Designing a minibinder against a bacterial N-acetyltransferase

The target was an N-acetyltransferase from a Geodermatophilaceae bacterium. The site on it comprised a glycine-rich loop, a neighboring strand and helices bearing aromatic and positively charged side chains.

Target sequence: MSVRIDVTDNSAAQRYEAHADGREAGYIDYRVRDGRITLVHTEVHDDFEGKGVGSTLVKGALAQAAEAGLELLPVCPFVASYVKRHPEYVDFVPASERARFGLPETPGPT

Starting minibinder, 82 residues: SPSPETEKEIKKVFKKIQTMDPKQIAKYLKKDKKLKKFGRDLLKLLLEDPKYRKMFLEYIGDDMSDEFFKEFIDETMEEINQ

Here is the predicted structure of the unmutated complex.
């Protein structure tokens, strides 16, 4: 059974944070520039390993960035791999950048 | 079928690789000969046994399709073999 995980935007620290049972379980560092959000680094705290925190955190961060109207630069290799496996998010990566991250030029149907 | 002791080692590897892409996983598994052999056997097991595929996906919390799962594992194996 997966742990309930909430993903929130800590804009003061420039990171999305995952919380499980009221405790921080992990985060994704980001930077915003010119309408694009760069997801730089993903961390899962040791006490929360093996509970699906990493993938849930990426999913939550992508959903919130999309809702904010930001284009995505998945510099973090884990995030780029997630987007490759969940191609509904490819639309948010600028077309000119997709090859850099191993993504298809045209987003696939979901 | 893996023994209980082997399943513990499998979960240790799952913990290590849970935020890695295929290239990073391959680099980790290639650190020594025993880990490389274990990793190759594990990747084959993930493709062959639905129990371990399900265990892996539940562990990392990812609901990727069977097709993308196979691509993920195949890419990791290709990186190990390079």
């Amino acid at each position: 059974m997966s742990v309930r995980i909430d993903v929130t935007d800590n804009s003061a620290a420039q990171r999305y944070e995952a919380h499980a049972d009221g405790r921080e379980a992990g985060y994704i560092d980001y930077r915003v520039r010119d309408g694009r959000i760069t997801l730089v680094h993903t961390e899962v705290h040791d006490d929360f390993e093996g509970k699906g925190v990493g993938s849930t955190l990426v999913k939550g961060a992508l959903a919130q960035a999309a809702e904010a109207g930001l284009e995505l630069l998945p510099v973090c290799p884990f995030v780029a791999s997630y987007v490759k496996r969940h191609p509904e998010y490819v639309d948010f990566v600028p077309a000119s950048e997709r090859a850099r991250f191993g993504l298809p030029e045209t987003p696939g149907p979901t | 079928s893996p023994s209980p002791e082997t399943e513990k080692e499998i979960k240790k590897v799952f913990k290590k690789i849970q935020t890695m892409d295929p290239k990073q996983i391959a680099k980790y598994l290639k650190k020594d000969k025993k880990l490389k052999k274990f990793g190759r056997d594990l990747l084959k097991l993930l493709l062959e046994d639905p129990k371990y595929r399900k265990m892996f996906l539940e562990y990392i919390g990812d609901d990727m399709s069977d097709e993308f799962f196979k691509e993920f594992i195949d890419e990791t194996m290709e990186e190990i073999n390079q």

Every structure and outcome here came from computer prediction, and none was confirmed by experiment. A script chose the edits, all of them in the binder, and each mutant was made from and compared with the best design so far, the incumbent.

1. Changing glycine 61 to threonine, in a loop, was predicted to be deleterious. Neither this mutant nor the starting design could be placed reliably on the target, so no contacts explained the difference. The starting design remained the incumbent.

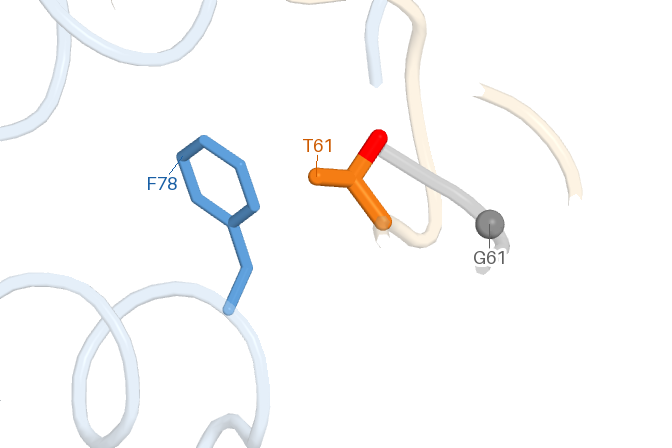
Glycine 61 to threonine near target Phe78, with the old binder laid onto the new pose, the old residue in gray, the new in orange and the target's in blue. Only one of the repeated predictions is pictured each time, with dashes for its possible hydrogen bonds; the discussion ignores those that don't recur across predictions.

2. Aspartate 21 to serine, in a loop, and glutamate 67 to lysine, in helix 5, together gave a predicted gain. The binder now took up a defined position, with Ser21 against target Pro77, while Lys67 made no consistent contact. A small neutral side chain may suit the proline ring better than a carboxylate, but neither edit was tested alone. Both were carried forward.

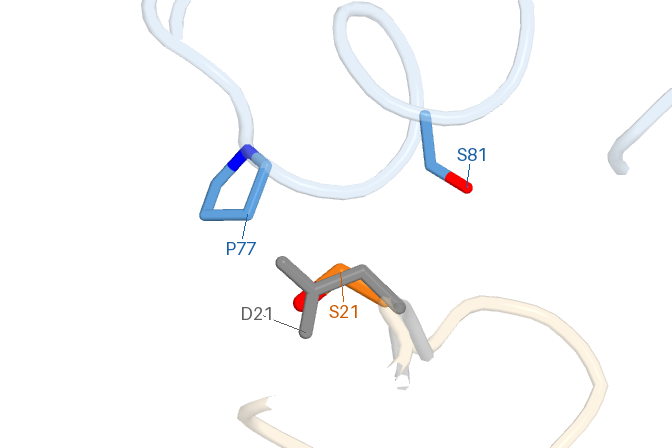
Aspartate 21 to serine, with target Pro77 and Ser81.

3. With phenylalanine 72 to tyrosine, in helix 5, predicted binding was reduced. Both rings lay against target Arg85, so the contacts did not reveal why the added hydroxyl was unwelcome.

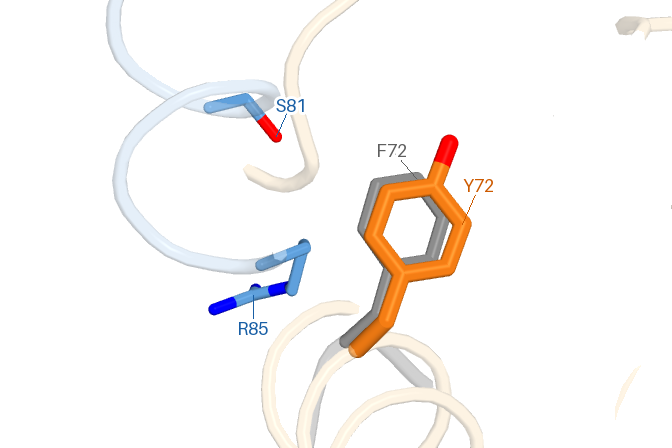
Phenylalanine 72 to tyrosine, with target Ser81 and Arg85.

4. Methionine 20 to leucine, in a loop, combined with glutamate 75 to aspartate, in helix 5, produced a large predicted loss. Met20 had only grazed target Phe78, whereas Glu75 had formed a salt bridge with target Lys84. The mutant had no reliable placement. Aspartate keeps the charge but is one carbon shorter and may have lacked the reach, although the leucine could also have contributed.

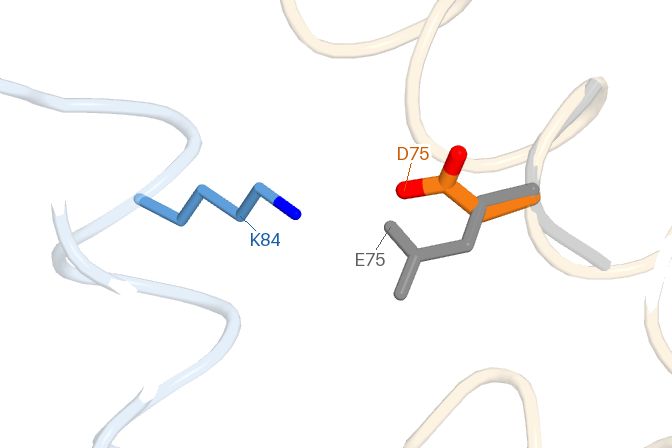
Glutamate 75 to aspartate near target Lys84, with the mutant laid onto the earlier design's pose.

5. Tyrosine 59 to glutamate, in helix 4, with aspartate 62 to tyrosine, in the following loop, was strongly disfavored by the calculation. Tyr59 had rested on target Gly50 and shared a backbone hydrogen bond with target Gly52. Asp62 had formed a salt bridge with target Arg85 and had both touched and hydrogen-bonded to target His86. No clear binding mode survived, perhaps because the edits removed both a ring suited to exposed glycine backbone and a charge suited to a basic patch.

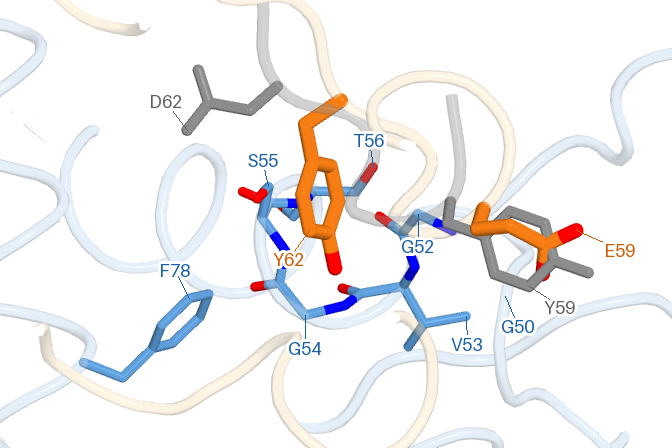
Tyrosine 59 to glutamate and aspartate 62 to tyrosine, laid onto the earlier design's pose, with target residues including Gly50, Gly52, Ser55 and Phe78.

6. The mutant carrying isoleucine 60 to asparagine, in helix 4, was predicted to bind more tightly. Ile60 had hydrogen-bonded to target Ser55 through its backbone alone. Asn60 kept that interaction and added side-chain and backbone-to-backbone bonding to the same serine, which binder Asp62 now also touched and hydrogen-bonded. An amide can pair with a serine as a hydrocarbon cannot, which probably explained the gain. This mutant became the incumbent.

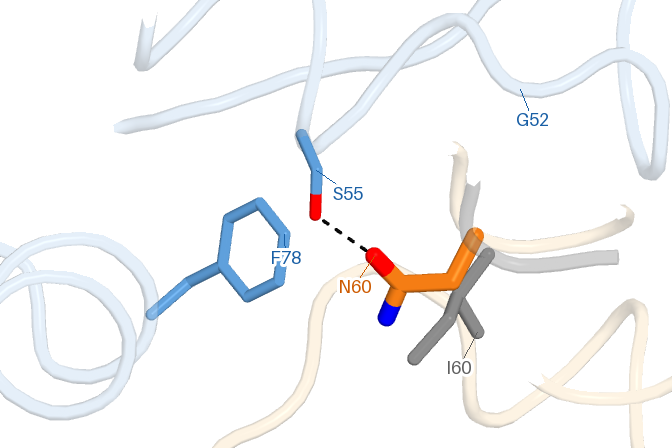
Isoleucine 60 to asparagine, with target Gly52, Ser55 and Phe78.

7. Tyrosine 59 to glutamine together with asparagine 60 to leucine sharply reduced predicted binding. Gln59 kept the backbone bond to target Gly52 but no longer covered target Gly50. Leu60 held target Ser55 only as isoleucine had, and binder Asp62 lost its contacts with that serine. The missing ring and the missing amide were both plausible causes.

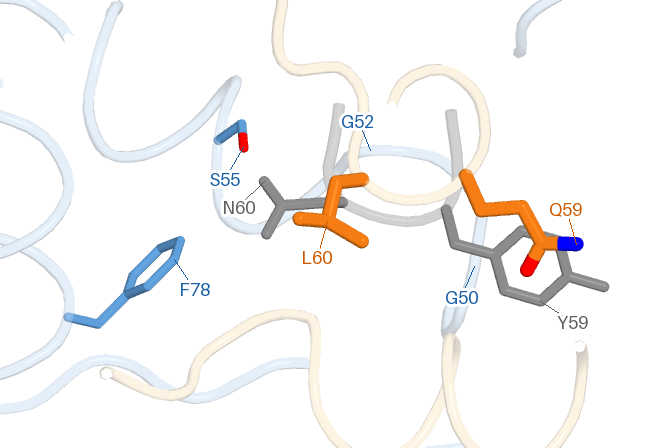
Tyrosine 59 to glutamine and asparagine 60 to leucine, with target Gly50, Gly52, Ser55 and Phe78.

8. Changing threonine 19 to valine, in the loop after helix 1, brought a large predicted gain. Thr19 had touched target Val44 and Phe78, while Val19 touched only Phe78, and binder Asp62 stopped packing against target His86. The gain therefore did not reflect added contacts. Valine has nearly the shape of threonine, with a methyl in place of the hydroxyl, and was probably easier to bury beside an aromatic ring. The edit was kept.

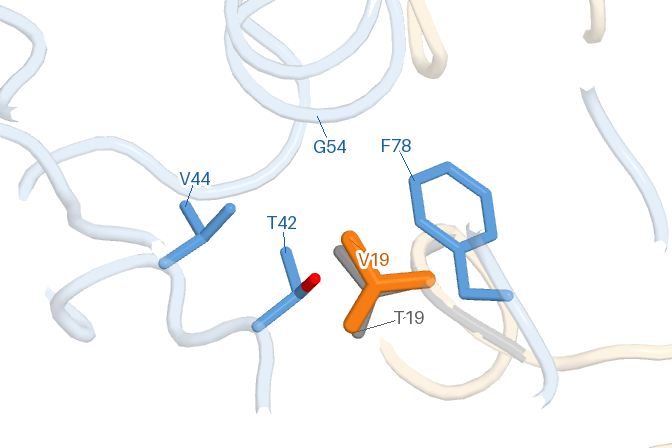
Threonine 19 to valine, with target Thr42, Val44, Gly54 and Phe78.

9. Glutamate 58 to valine, in helix 4, was predicted to be strongly deleterious. The backbone of Glu58 had hydrogen-bonded to that of target Gly52, but Val58 made no lasting contact. Binder Asp62 let go of target Ser55 and Tyr82, and new contacts, including its salt bridge with target Arg85, did not compensate. Valine is a poor helix former and may have shifted this segment, or the lost negative charge may have mattered.

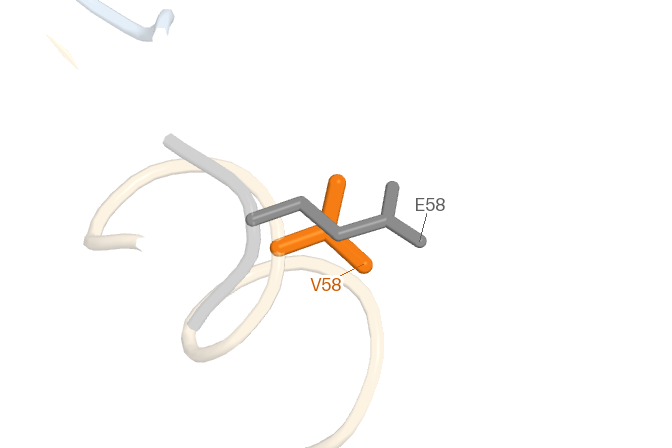
Glutamate 58 to valine, with no target residue close enough to be drawn.

10. After the edit of glutamate 75 to glutamine, the binder was predicted to bind much more weakly. In the incumbent, Glu75 formed salt bridges with target Lys84 and Arg85, whereas Gln75 merely brushed Lys84. Hydrogen bonds from binder Glu58 to target Gly52 and from binder Asp62 to target Ser55 also disappeared. Because glutamine is about the size of glutamate, the result pointed to a need for the charge.

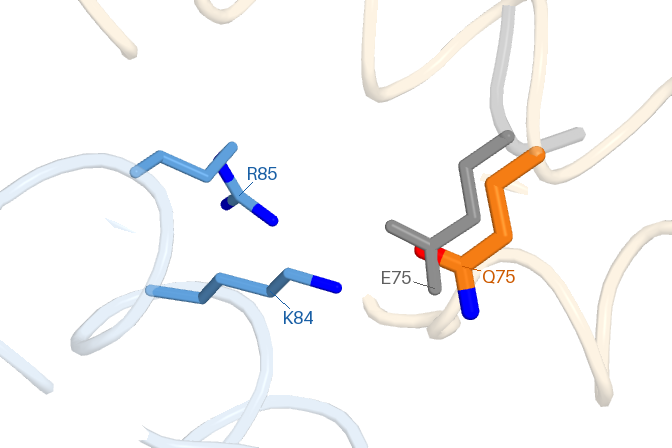
Glutamate 75 to glutamine, with target Lys84 and Arg85.

11. Phenylalanine 72 to tryptophan led to a large predicted loss. The bigger ring still met target Arg85, but binder Glu58 and Asp62 again lost their hydrogen bonds to target Gly52 and Ser55. Taken with the tyrosine mutant, this suggested that the position had little tolerance for a ring larger or more polar than phenylalanine's.

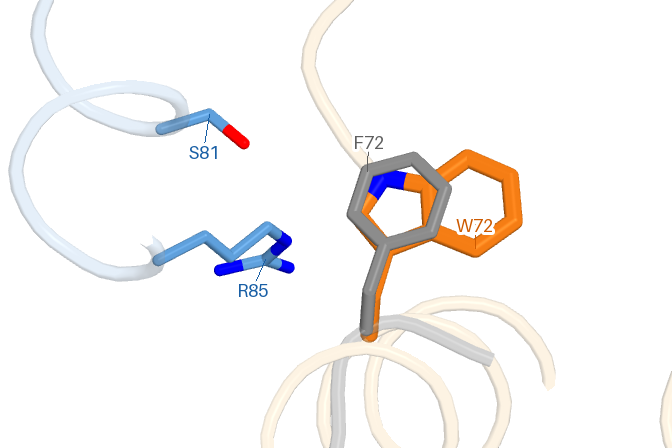
Phenylalanine 72 to tryptophan, with target Ser81 and Arg85.

12. Proline 22 to valine, in helix 2, was disfavored by the calculation. Pro22 had made glancing contact with target Ser81 and Arg85, and Val22 had no stable partner. Such light contacts explained little, though the rigid proline may have helped shape the adjoining binder loop.

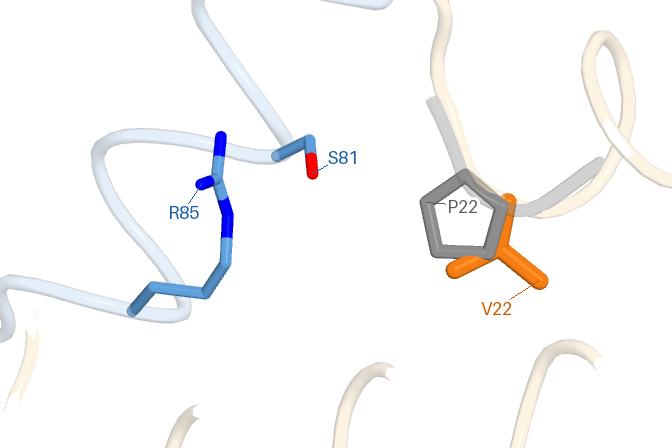
Proline 22 to valine, with target Ser81 and Arg85.

13. When valine 19 to glycine was paired with phenylalanine 68 to glutamate, in helix 5, predicted binding was greatly reduced. Val19 had leaned on target Phe78, and Phe68 on target Arg85 and Pro87. The mutant could not be positioned with confidence. Each edit removed nonpolar surface from the interface, so either or both could have been responsible.

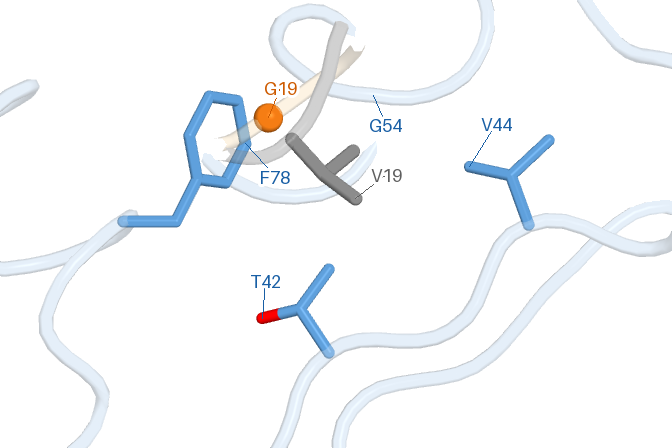
Valine 19 to glycine, laid onto the earlier design's pose, with target Thr42, Val44, Gly54 and Phe78.

14. The loop edits glycine 61 to glutamate and aspartate 62 to asparagine were together predicted to be highly deleterious. Gly61 had skimmed target Gly52, Ser55 and Thr56. Asp62 had hydrogen-bonded to target Ser55 and His86 while nestling against Ser55 and Tyr82. The mutant's placement was uncertain. Glutamate may have crowded a close approach, and asparagine may have been a poorer hydrogen bond acceptor, but the effects could not be separated.

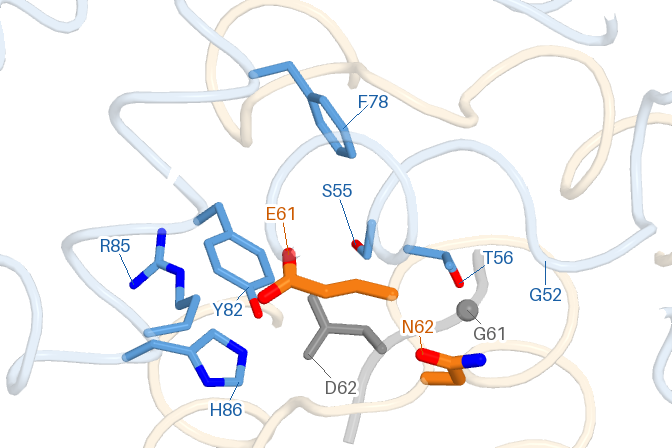
Glycine 61 to glutamate and aspartate 62 to asparagine, laid onto the earlier design's pose, with target residues including Gly52, Ser55, Thr56, Tyr82 and His86.

15. A mutant combining glutamine 18 to arginine, in helix 1, and asparagine 60 to tyrosine was predicted to bind far more weakly. Gln18 had lain against target Glu49 and hydrogen-bonded to the backbone of target Gly50, while Asn60 had held target Ser55. No dependable complex emerged, even though arginine could in principle pair with Glu49. The replacements were bulkier, and either may have spoiled the spacing of these hydrogen bonds.

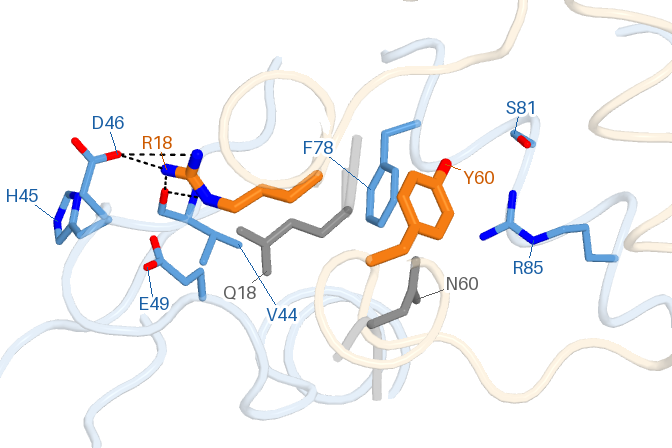
Glutamine 18 to arginine and asparagine 60 to tyrosine, with target residues including Val44, Glu49, Phe78 and Arg85.

16. Glutamate 58 to lysine, with methionine 64 to phenylalanine in the loop before helix 5, gave a large predicted loss. Glu58 had made its backbone bond to target Gly52, and Met64 had lain alongside target Arg85. The mutant found no well-defined position. Lysine could in principle make the same backbone bond, so the charge reversal or the exchange of a flexible chain for a rigid ring may have been the cause.

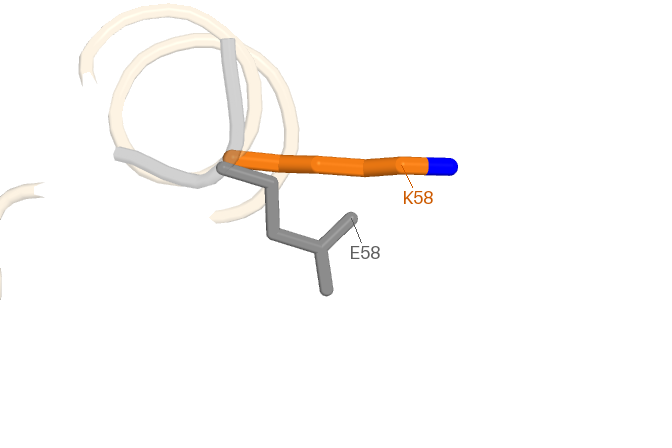
Glutamate 58 to lysine, with no target residue near enough to be shown.

17. Changing glutamate 71 to lysine, in helix 5, was heavily disfavored by the calculation. Glu71 had only just reached target Arg85, and Lys71 made no persistent contact. Binder Glu75 lost its salt bridge to that arginine as binder Asp62 gained one, and the hydrogen bonds of Glu58 and Asp62 to target Gly52 and Ser55 vanished. A positive charge near the basic patch probably disturbed the surrounding network.

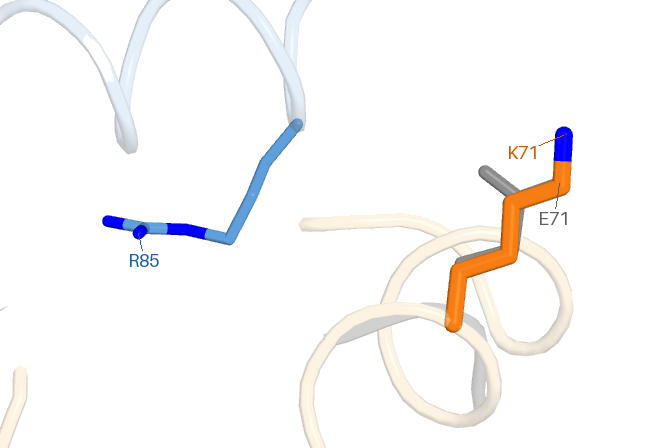
Glutamate 71 to lysine, with target Arg85.

18. Phenylalanine 68 to valine plus glutamate 75 to tyrosine left predicted binding much reduced. Phe68 had covered target Arg85 and Pro87, and Glu75 had paired with target Lys84 and Arg85. The mutant lacked a reliable binding geometry. The lost charge echoed the glutamine mutant at position 75, although the smaller side chain at 68 may have added to the damage.

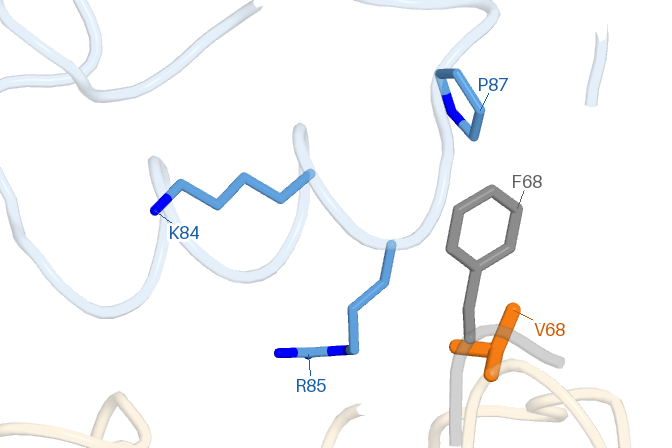
Phenylalanine 68 to valine, with target Lys84, Arg85 and Pro87.

The best design overall was mutant 8, which carried aspartate 21 to serine, glutamate 67 to lysine, isoleucine 60 to asparagine and threonine 19 to valine. It had a confidently modelled interface and was predicted to bind far more tightly than the starting design.

Final sequence: SPSPETEKEIKKVFKKIQVMSPKQIAKYLKKDKKLKKFGRDLLKLLLEDPKYRKMFLEYNGDDMSDKFFKEFIDETMEEINQ

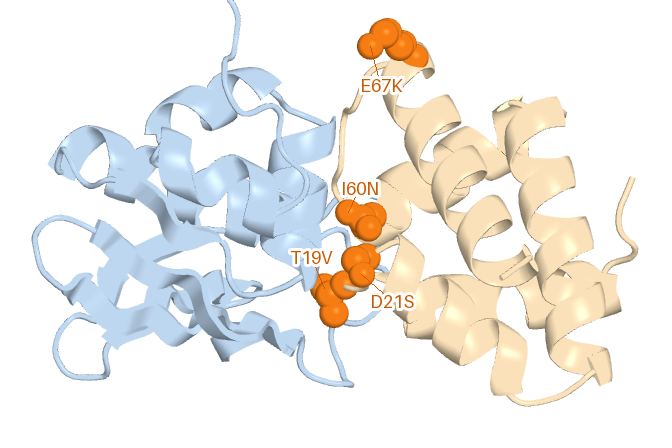
The whole final complex, with the target in pale blue, the binder in pale orange and the side chains that differ from the start as orange spheres.

Around target Pro77 and Phe78, the predictions favored small, uncharged binder residues: nonpolar Val19 and, less certainly, Ser21, which arrived together with Lys67. Along the target's stretch from Glu49 to Ser55, they favored close hydrogen bonding, supplied by the side chains of binder Gln18, Asn60 and Asp62 and the backbone of positions 58 to 60, with Tyr59 covering target Gly50. At target Lys84 and Arg85, they favored a negative charge from binder Glu75, with nonpolar Met64, Phe68 and Phe72 gathered around the arginine. Single edits supported Val19, Glu58, Asn60, Phe72 and Glu75, while the other preferences rested on paired edits and modelled contacts.

The calculations argued against removing the negative charge at binder positions 58, 71 or 75, enlarging the ring at 72, or trading Pro22 for valine. They also preferred asparagine at 60 to every bulkier, more hydrophobic residue tried there.